Substitutions in a minibinder against a DUF3795 domain-containing protein

A methionine, with a glutamate just before it and an aspartate just after, sat at the centre of a loop-rich site on the target, a DUF3795 domain-containing protein. Against it lay a helical minibinder of 69 residues. All structures and effects on binding came from computational prediction, and none was measured.

Target sequence: MAVLSPLCQLKGGCMGCCGHSFTSAIHIRQAINDNTKEFQERKPKTETEFLSFRDCYEAMDLHHGVCRNLVQEKGCFHCPLHPARHNDKDLRINHCDVDYLCPTARSFATWDKKRQDHFLQFIEKQDVDNVTYSIKMDNGEMLKEFTAKDI

Starting binder: SPRRQLSPGEAEEDRRHKVPYFRDRLEQDGLDFTEEEVARAYDRIYARFGGRLSFPEFYARMIYLLLFA

Predicted structure:
Amino acid sequence: MAVLSPLCQLKGGCMGCCGHSFTSAIHIRQAINDNTKEFQERKPKTETEFLSFRDCYEAMDLHHGVCRNLVQEKGCFHCPLHPARHNDKDLRINHCDVDYLCPTARSFATWDKKRQDHFLQFIEKQDVDNVTYSIKMDNGEMLKEFTAKDI
Amino acid sequence: SPRRQLSPGEAEEDRRHKVPYFRDRLEQDGLDFTEEEVARAYDRIYARFGGRLSFPEFYARMIYLLLFA
Repeated sequence: MAVLSPLCQLKGGCMGCCGHSFTSAIHIRQAINDNTKEFQERKPKTETEFLSFRDCYEAMDLHHGVCRNLVQEKGCFHCPLHPARHNDKDLRINHCDVDYLCPTARSFATWDKKRQDHFLQFIEKQDVDNVTYSIKMDNGEMLKEFTAKDI
Repeated sequence: SPRRQLSPGEAEEDRRHKVPYFRDRLEQDGLDFTEEEVARAYDRIYARFGGRLSFPEFYARMIYLLLFA
């Protein structure tokens, strides 16, 4: 059974691994709103319809640094193509970069379980929304703040 | 179904995010190239194929250009 990463689920979702070089919260929200509107208008139900939604734009089309497939529902960011939503079938295969990790996620992946848990607890204590969380994961600020506190 | 074609302004904005992304992605795979080198490879592939390639197809071509061309 496909499982969402714990980093991706905190604070209403992280999009640091589904985008790059985020410049401003206003532009990110605009990009997400545009994506979400298109998803809601298409309302894909079948696999073929999800693939049609995926294929409307270039692979890795980054509007203000945000992947065109990324959406927000009920205040949370998610990729509607993720295998957790399709009985372990990954609809991103042969389209997206399924192996990309932002620099913060790459560092996290190298740590032992104890340090990973401390970082997740640190994130939970931060007073940030999903947009600010995503920016700080992408640009390394979350990691710098964690490392500074850990000293 | 055919993909929506980006306007020149949209394509340039997209490039500004994709070139640093590809440099970071290559670093993830242990490959260290300058942003200028990555940009040149990106531009050669994009000039030929536009947005018609998937990420794996585009990335494989980029690796070939950077290592072997």

Each mutant was built on the best design so far, called the baseline. Substituted residues belong to the binder, and their contact partners to the target.

L6M+E13D+Y21F+F55N changed Leu6, which rested on Glu58; Glu13, hydrogen-bonded to His64; Tyr21, which lay against His20, Met60 and Tyr100 and bonded to Asp97; and Phe55, which covered Met60, Cys96 and Asp97. The takeaway was that predicted binding deteriorated sharply. No reliable pose emerged. Losing both the tyrosine hydroxyl and the phenylalanine ring may have loosened the fit around Asp97.

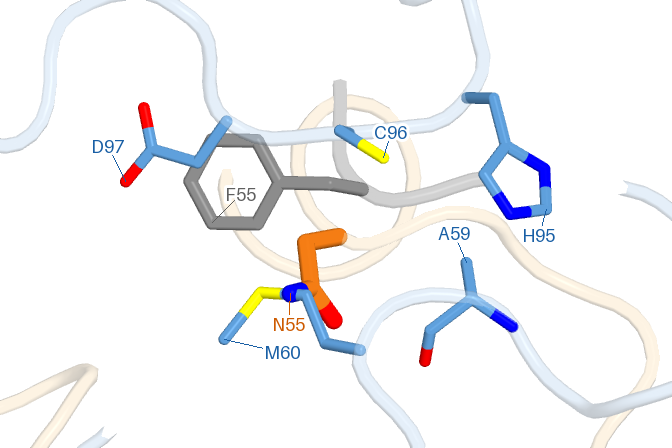
F55N overlaid on the baseline pose near Met60, Cys96 and Asp97, with the old side chain gray, the new one orange and target residues blue. These views use one predicted model apiece and draw its polar contacts as dashes; some don't hold up in repeat predictions, and the text doesn't count them.

E13R+F55L replaced the glutamate bonded to His64 and the ring over Met60. If tested, it was expected to come out far behind the baseline. It found no dependable placement, and either the charge reversal or the smaller hydrophobe could have been responsible.

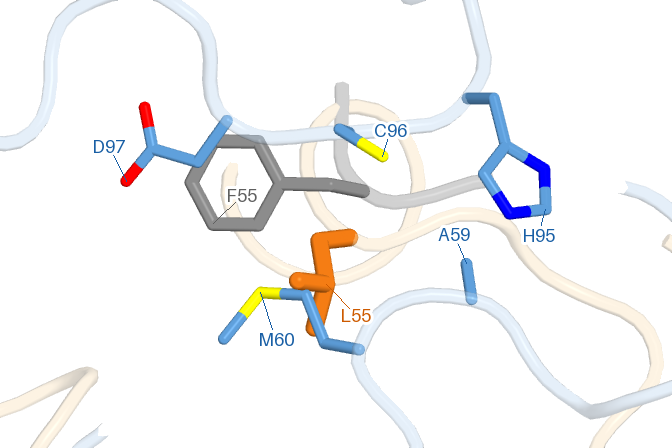
F55L overlaid on the baseline pose near Met60, Cys96 and Asp97.

R4K+E13S+Y21H+Q28I altered Glu13 and Tyr21 again, plus Arg4, which lay on Tyr57, and Gln28, which bonded to the backbone of Asp99 and Leu101. Judged against the baseline, it conferred greatly diminished predicted binding. The pose was uncertain. Among several possible causes, isoleucine could not supply the glutamine's hydrogen bonds.

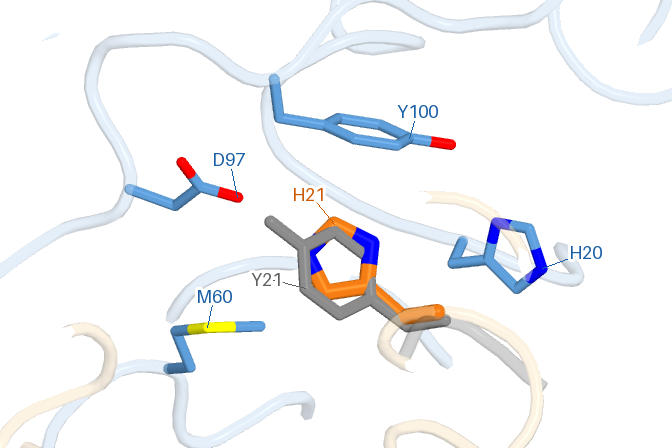
Y21H overlaid on the baseline pose near His20, Met60, Asp97 and Tyr100.

E13D+D14N shortened the acid at His64 and neutralized Asp14, which bonded to the Leu62 backbone close to Glu58 and Asp61. This mutant was predicted to bind the target far better, and it became the baseline. Asp13 still reached the His64 backbone, while Asn14 kept the Leu62 bond and added one to Asp61. The amide probably turned repulsion between acids into a favorable pairing, though it was not tried alone.

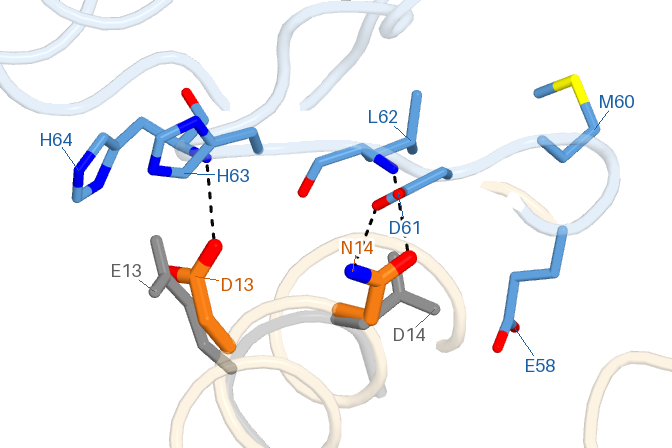
E13D+D14N beside target Glu58, Asp61, Leu62 and His64.

R3K+E10S+K18N+D24Q changed Arg3, lying on Tyr57 and Glu58; Glu10, grazing Arg68; Lys18, salt-bridged to Glu58; and Asp24, paired with Tyr100 and Arg106. The bottom line was much poorer predicted binding. The binder shifted, Lys3 and Ser10 made no lasting contact, and Gln24 only brushed the target. Asn18 still met Met60 but could not form a salt bridge, a plausible part of the loss.

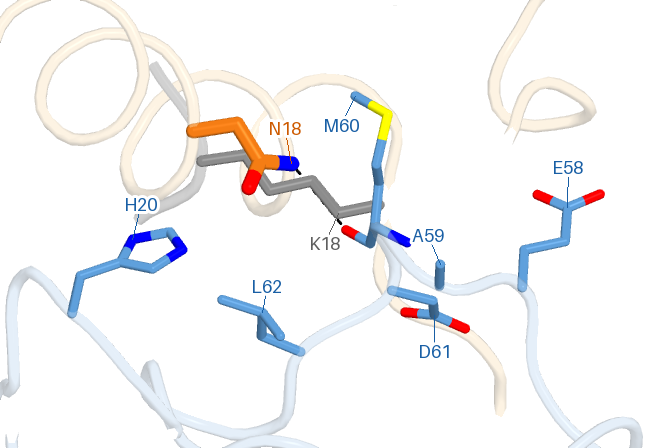
K18N beside target Glu58, Met60 and Leu62.

Y21K+D24N+Y46R replaced the tyrosine between His20 and Asp97, the aspartate bridging to Arg106, and Tyr46, hydrogen-bonded to Glu58. Here modelled binding improved, and all three were carried forward. Lys21 lay along Gly19, His20 and Tyr100, Asn24 bonded to His20 and Tyr100, and Arg46 formed a salt bridge with Glu58. Each substitution made the binder more positive, which likely suited this acidic surface.

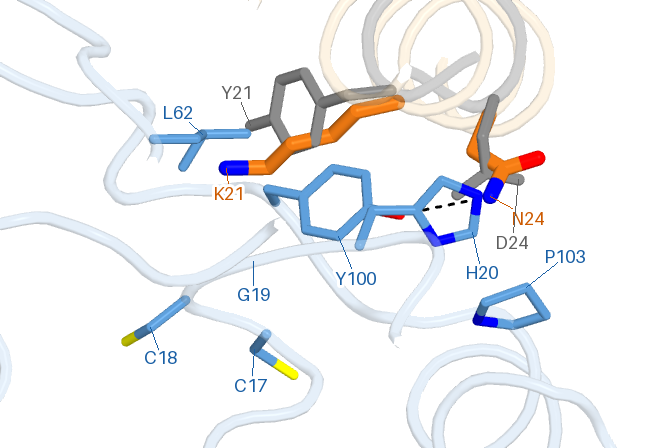
Y21K+D24N beside target Gly19, His20 and Tyr100.

Q28M+R46E+F55L+P56L changed the backbone-binding Gln28, Arg46 at Glu58, Phe55 on Met60, and Pro56, which touched Asn94. In a test, it would be expected to trail the baseline badly. No convincing complex formed. An acid facing Glu58 was one likely liability among several.

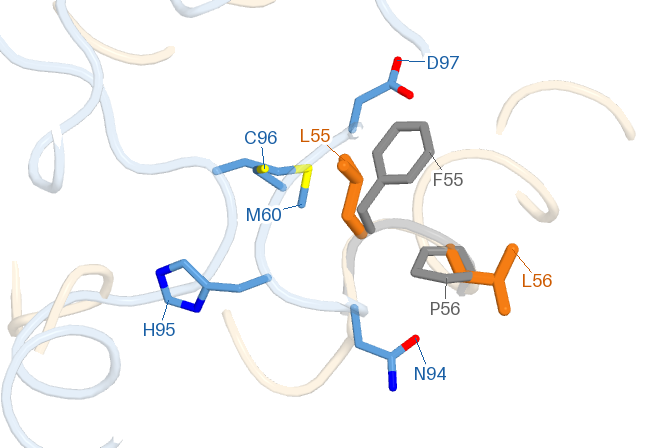
F55L+P56L overlaid on the baseline pose near Met60, Asn94 and Asp97.

E10Q+K18R altered two salt-bridging residues, Glu10 at Arg68 and Lys18 at Glu58. Relative to the baseline, it conferred essentially no change in predicted binding and was not kept. Arg18 held Glu58 and added bonds to the Ala59 and Met60 backbone, and binder Arg4 gained Glu38 and Tyr57. Gln10 let go of Arg68, so gains and losses may have cancelled.

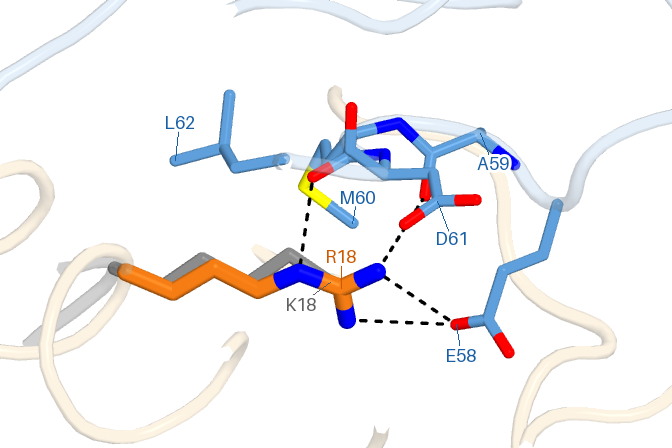
K18R beside target Glu58, Ala59 and Met60.

R3K+K21E+R46Q changed Arg3 on Tyr57 and Glu58, Lys21 along His20 and Tyr100, and Arg46 at Glu58. The mutant was predicted to bind far worse. It had no trustworthy pose, perhaps because it gave up positive charge and added an acid opposite an already acidic site.

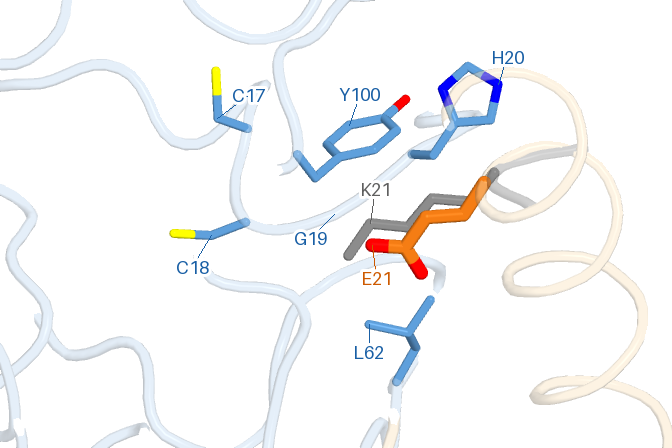
K21E overlaid on the baseline pose near Gly19, His20 and Tyr100.

R3Y+N14K+F58V replaced Arg3 at Tyr57 and Glu58, Asn14 at Asp61 and Leu62, and the binder's Phe58, which leaned on Met60. The net result was much poorer computed binding. Docking was uncertain, leaving the cause open, but added positive charge was evidently not enough in itself.

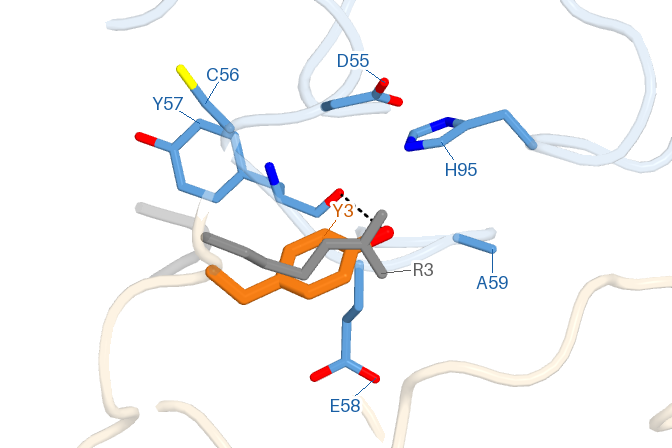
R3Y beside target Cys56, Tyr57 and Glu58.

R25G+F55P removed Arg25, which bridged to Asp97 and lay on Tyr100, along with the Phe55 ring over Met60. The upshot was that predicted binding deteriorated steeply. Gly25 hardly reached Tyr100, although Pro55 still touched Met60 and the stretch from Asn94 to Asp97. The lost salt bridge probably mattered, and both new residues tend to destabilize helices.

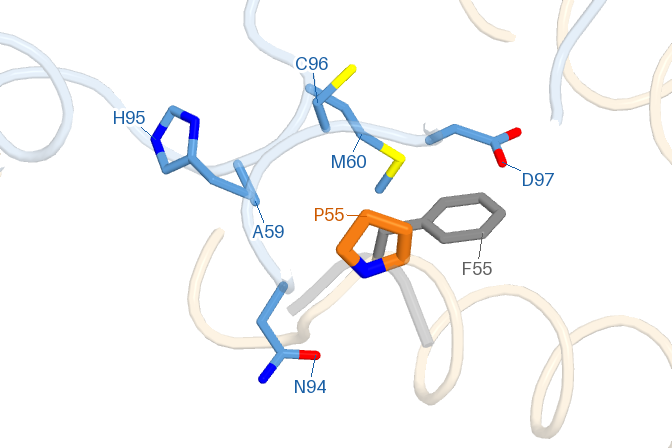
F55P beside target Met60, Asn94, Cys96 and Asp97.

Q5E+L6M+E10Q+K18R changed Gln5, which had no stable partner, Leu6 on Glu58, Glu10 at Arg68 and Lys18 at Glu58. If tested, it was expected to come out ahead, and it became the baseline. Arg18 again bonded to the Ala59 and Met60 backbone, and binder Arg4 reached Glu38 and Tyr57. Since E10Q+K18R alone had been neutral, the gain apparently needed Q5E, L6M or both. The contacts did not show why, as Glu5 stayed free and Met6 simply rested on Glu58.

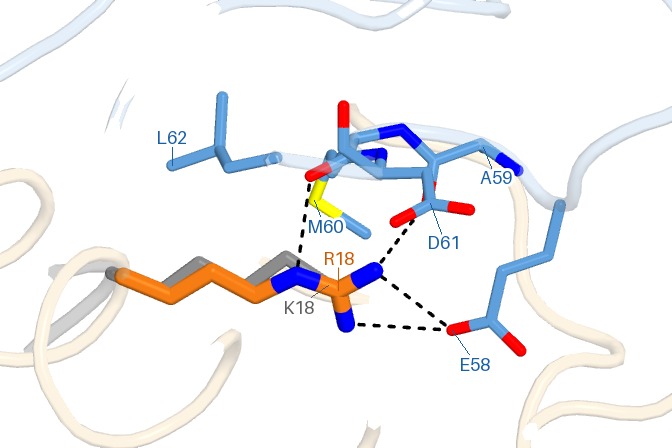
K18R beside target Glu58, Ala59, Met60 and Leu62.

R3Y+M6I+F55V replaced Arg3 and Met6, both on Glu58, and Phe55 over Met60. Judged against the baseline, it conferred diminished predicted binding. Tyr3 and Ile6 only skimmed the target, while Val55 kept the ring's main partners. A looser hold on Glu58 was a plausible cause.

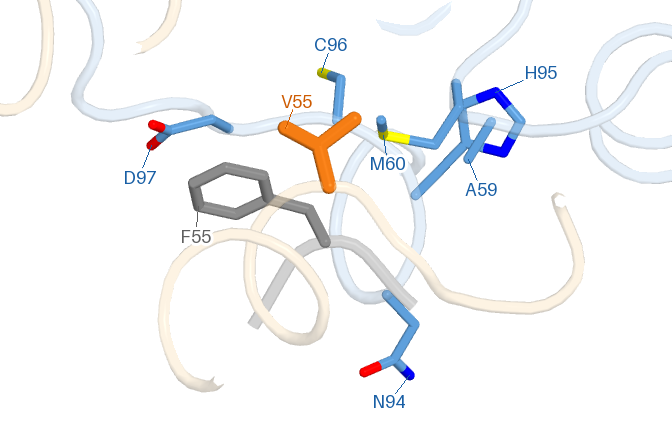
F55V beside target Ala59, Met60, Cys96 and Asp97.

H17Y+K21Y+R48A changed His17, which bonded to the backbone of His20, Ser21 and Gly65; Lys21, along His20 and Tyr100; and Arg48, which had no regular partner. This mutant was modelled to bind worse. Tyr21 regained Met60 and Asp97, but Tyr17 made none of the histidine's hydrogen bonds, and binder Asp13 lost His64. Extra aromatic packing apparently did not repay the lost polar bonds and positive charge.

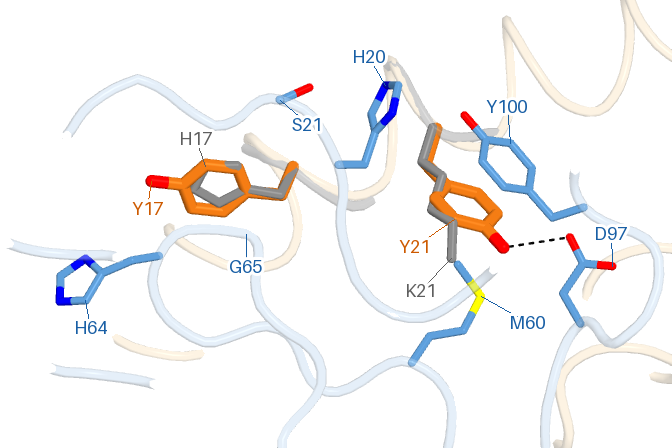
H17Y+K21Y beside target His20, Ser21, Gly65, Asp97 and Tyr100.

R3Y+H17N+R25D+F55W altered Arg3 on Glu58, the backbone-binding His17, Arg25 at Asp97 and Phe55 on Met60. The bottom line was far poorer predicted binding. Tyr3, Asn17 and Trp55 preserved most of the old contacts, whereas Asp25 put a negative charge beside Asp97. That repulsion was the likeliest cause, even though binder Lys21 picked up the salt bridge.

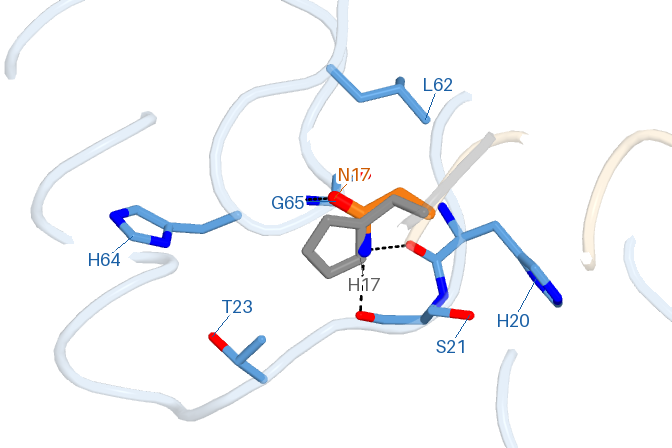
H17N beside target His20, Ser21, His64 and Gly65.

R3N+R4M+R46K+F55A replaced Arg3 and Arg46 at Glu58, Arg4 at Glu38 and Tyr57, and Phe55 over Met60, Cys96 and Asp97. The takeaway was a large drop in predicted binding. Asn3, Met4 and Lys46 all disengaged, and Ala55 retained only Met60. Several anchors had probably gone at once.

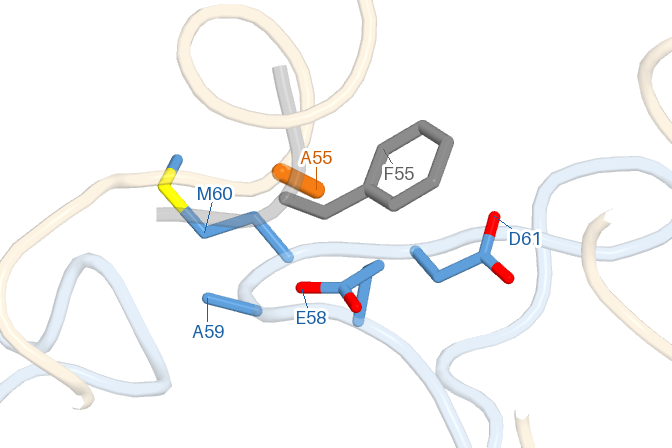
F55A near target Glu58 and Met60, with the old binder overlaid on the new pose.

R3W+D13A+P20E+E27Q changed Arg3 on Glu58, Asp13 at the His64 backbone, Pro20 against His20, and Glu27 at the fringe of Arg106. In a test, it would be expected to fall far behind the baseline. No settled pose appeared. Alanine could not replace the aspartate's hydrogen bond, but its share of the loss was unclear.

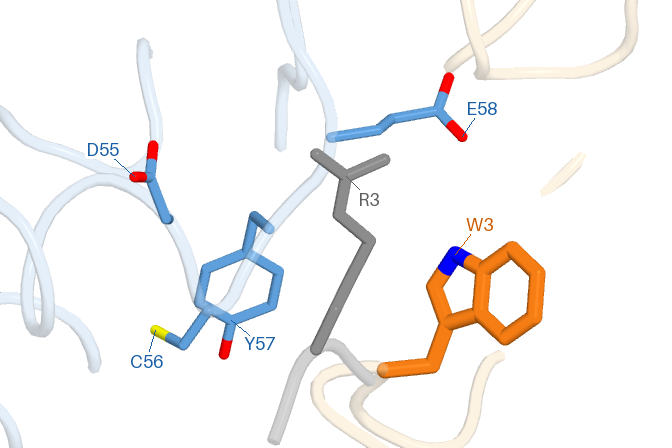
R3W overlaid on the baseline pose near Cys56, Tyr57 and Glu58.

R3D+Q28N+R46A replaced Arg3 and Arg46, both at Glu58, and shortened Gln28, which reached Asp99 and Leu101. Against the baseline, it conferred greatly diminished predicted binding. The placement was unreliable, possibly because Glu58 had lost neighboring positive charges and gained an acid.

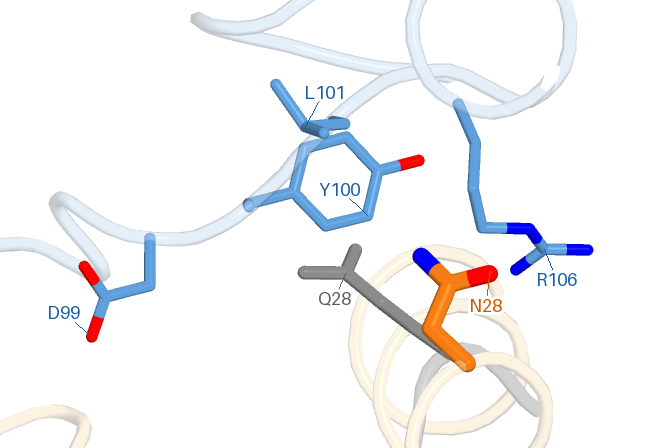
Q28N overlaid on the baseline pose near Asp99, Leu101 and Arg106.

The best design overall carried Q5E+L6M+E10Q+E13D+D14N+K18R+Y21K+D24N+Y46R. Its interface was modelled with confidence, and it was predicted to bind far better than the start.

Final binder: SPRREMSPGQAEDNRRHRVPKFRNRLEQDGLDFTEEEVARAYDRIRARFGGRLSFPEFYARMIYLLLFA

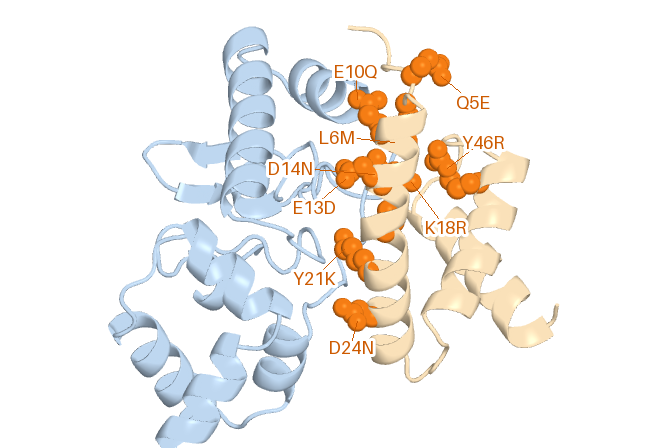
The whole final complex, with the target pale blue, the binder pale orange and side chains differing from the start as orange spheres.

The predictions favored a binder that met the target's acids with bases or neutral amides: arginines at binder positions 3, 18 and 46 around Glu58, Arg4 toward Glu38, Arg25 at Asp97, and Asn14 at Asp61. They favored hydrogen bonding to the target's loops through binder Asp13, His17, Asn24 and Gln28, with Lys21 lying along His20 and Tyr100 and phenylalanines at 22, 55 and 58 against Met60. They disfavored acids at binder positions 3, 21, 25 and 46, and glycine or proline placed in the contacting helices. Every mutant that replaced Arg3 or Phe55 was predicted to bind worse, but substitutions always came in groups, so these preferences for individual positions remained inferences.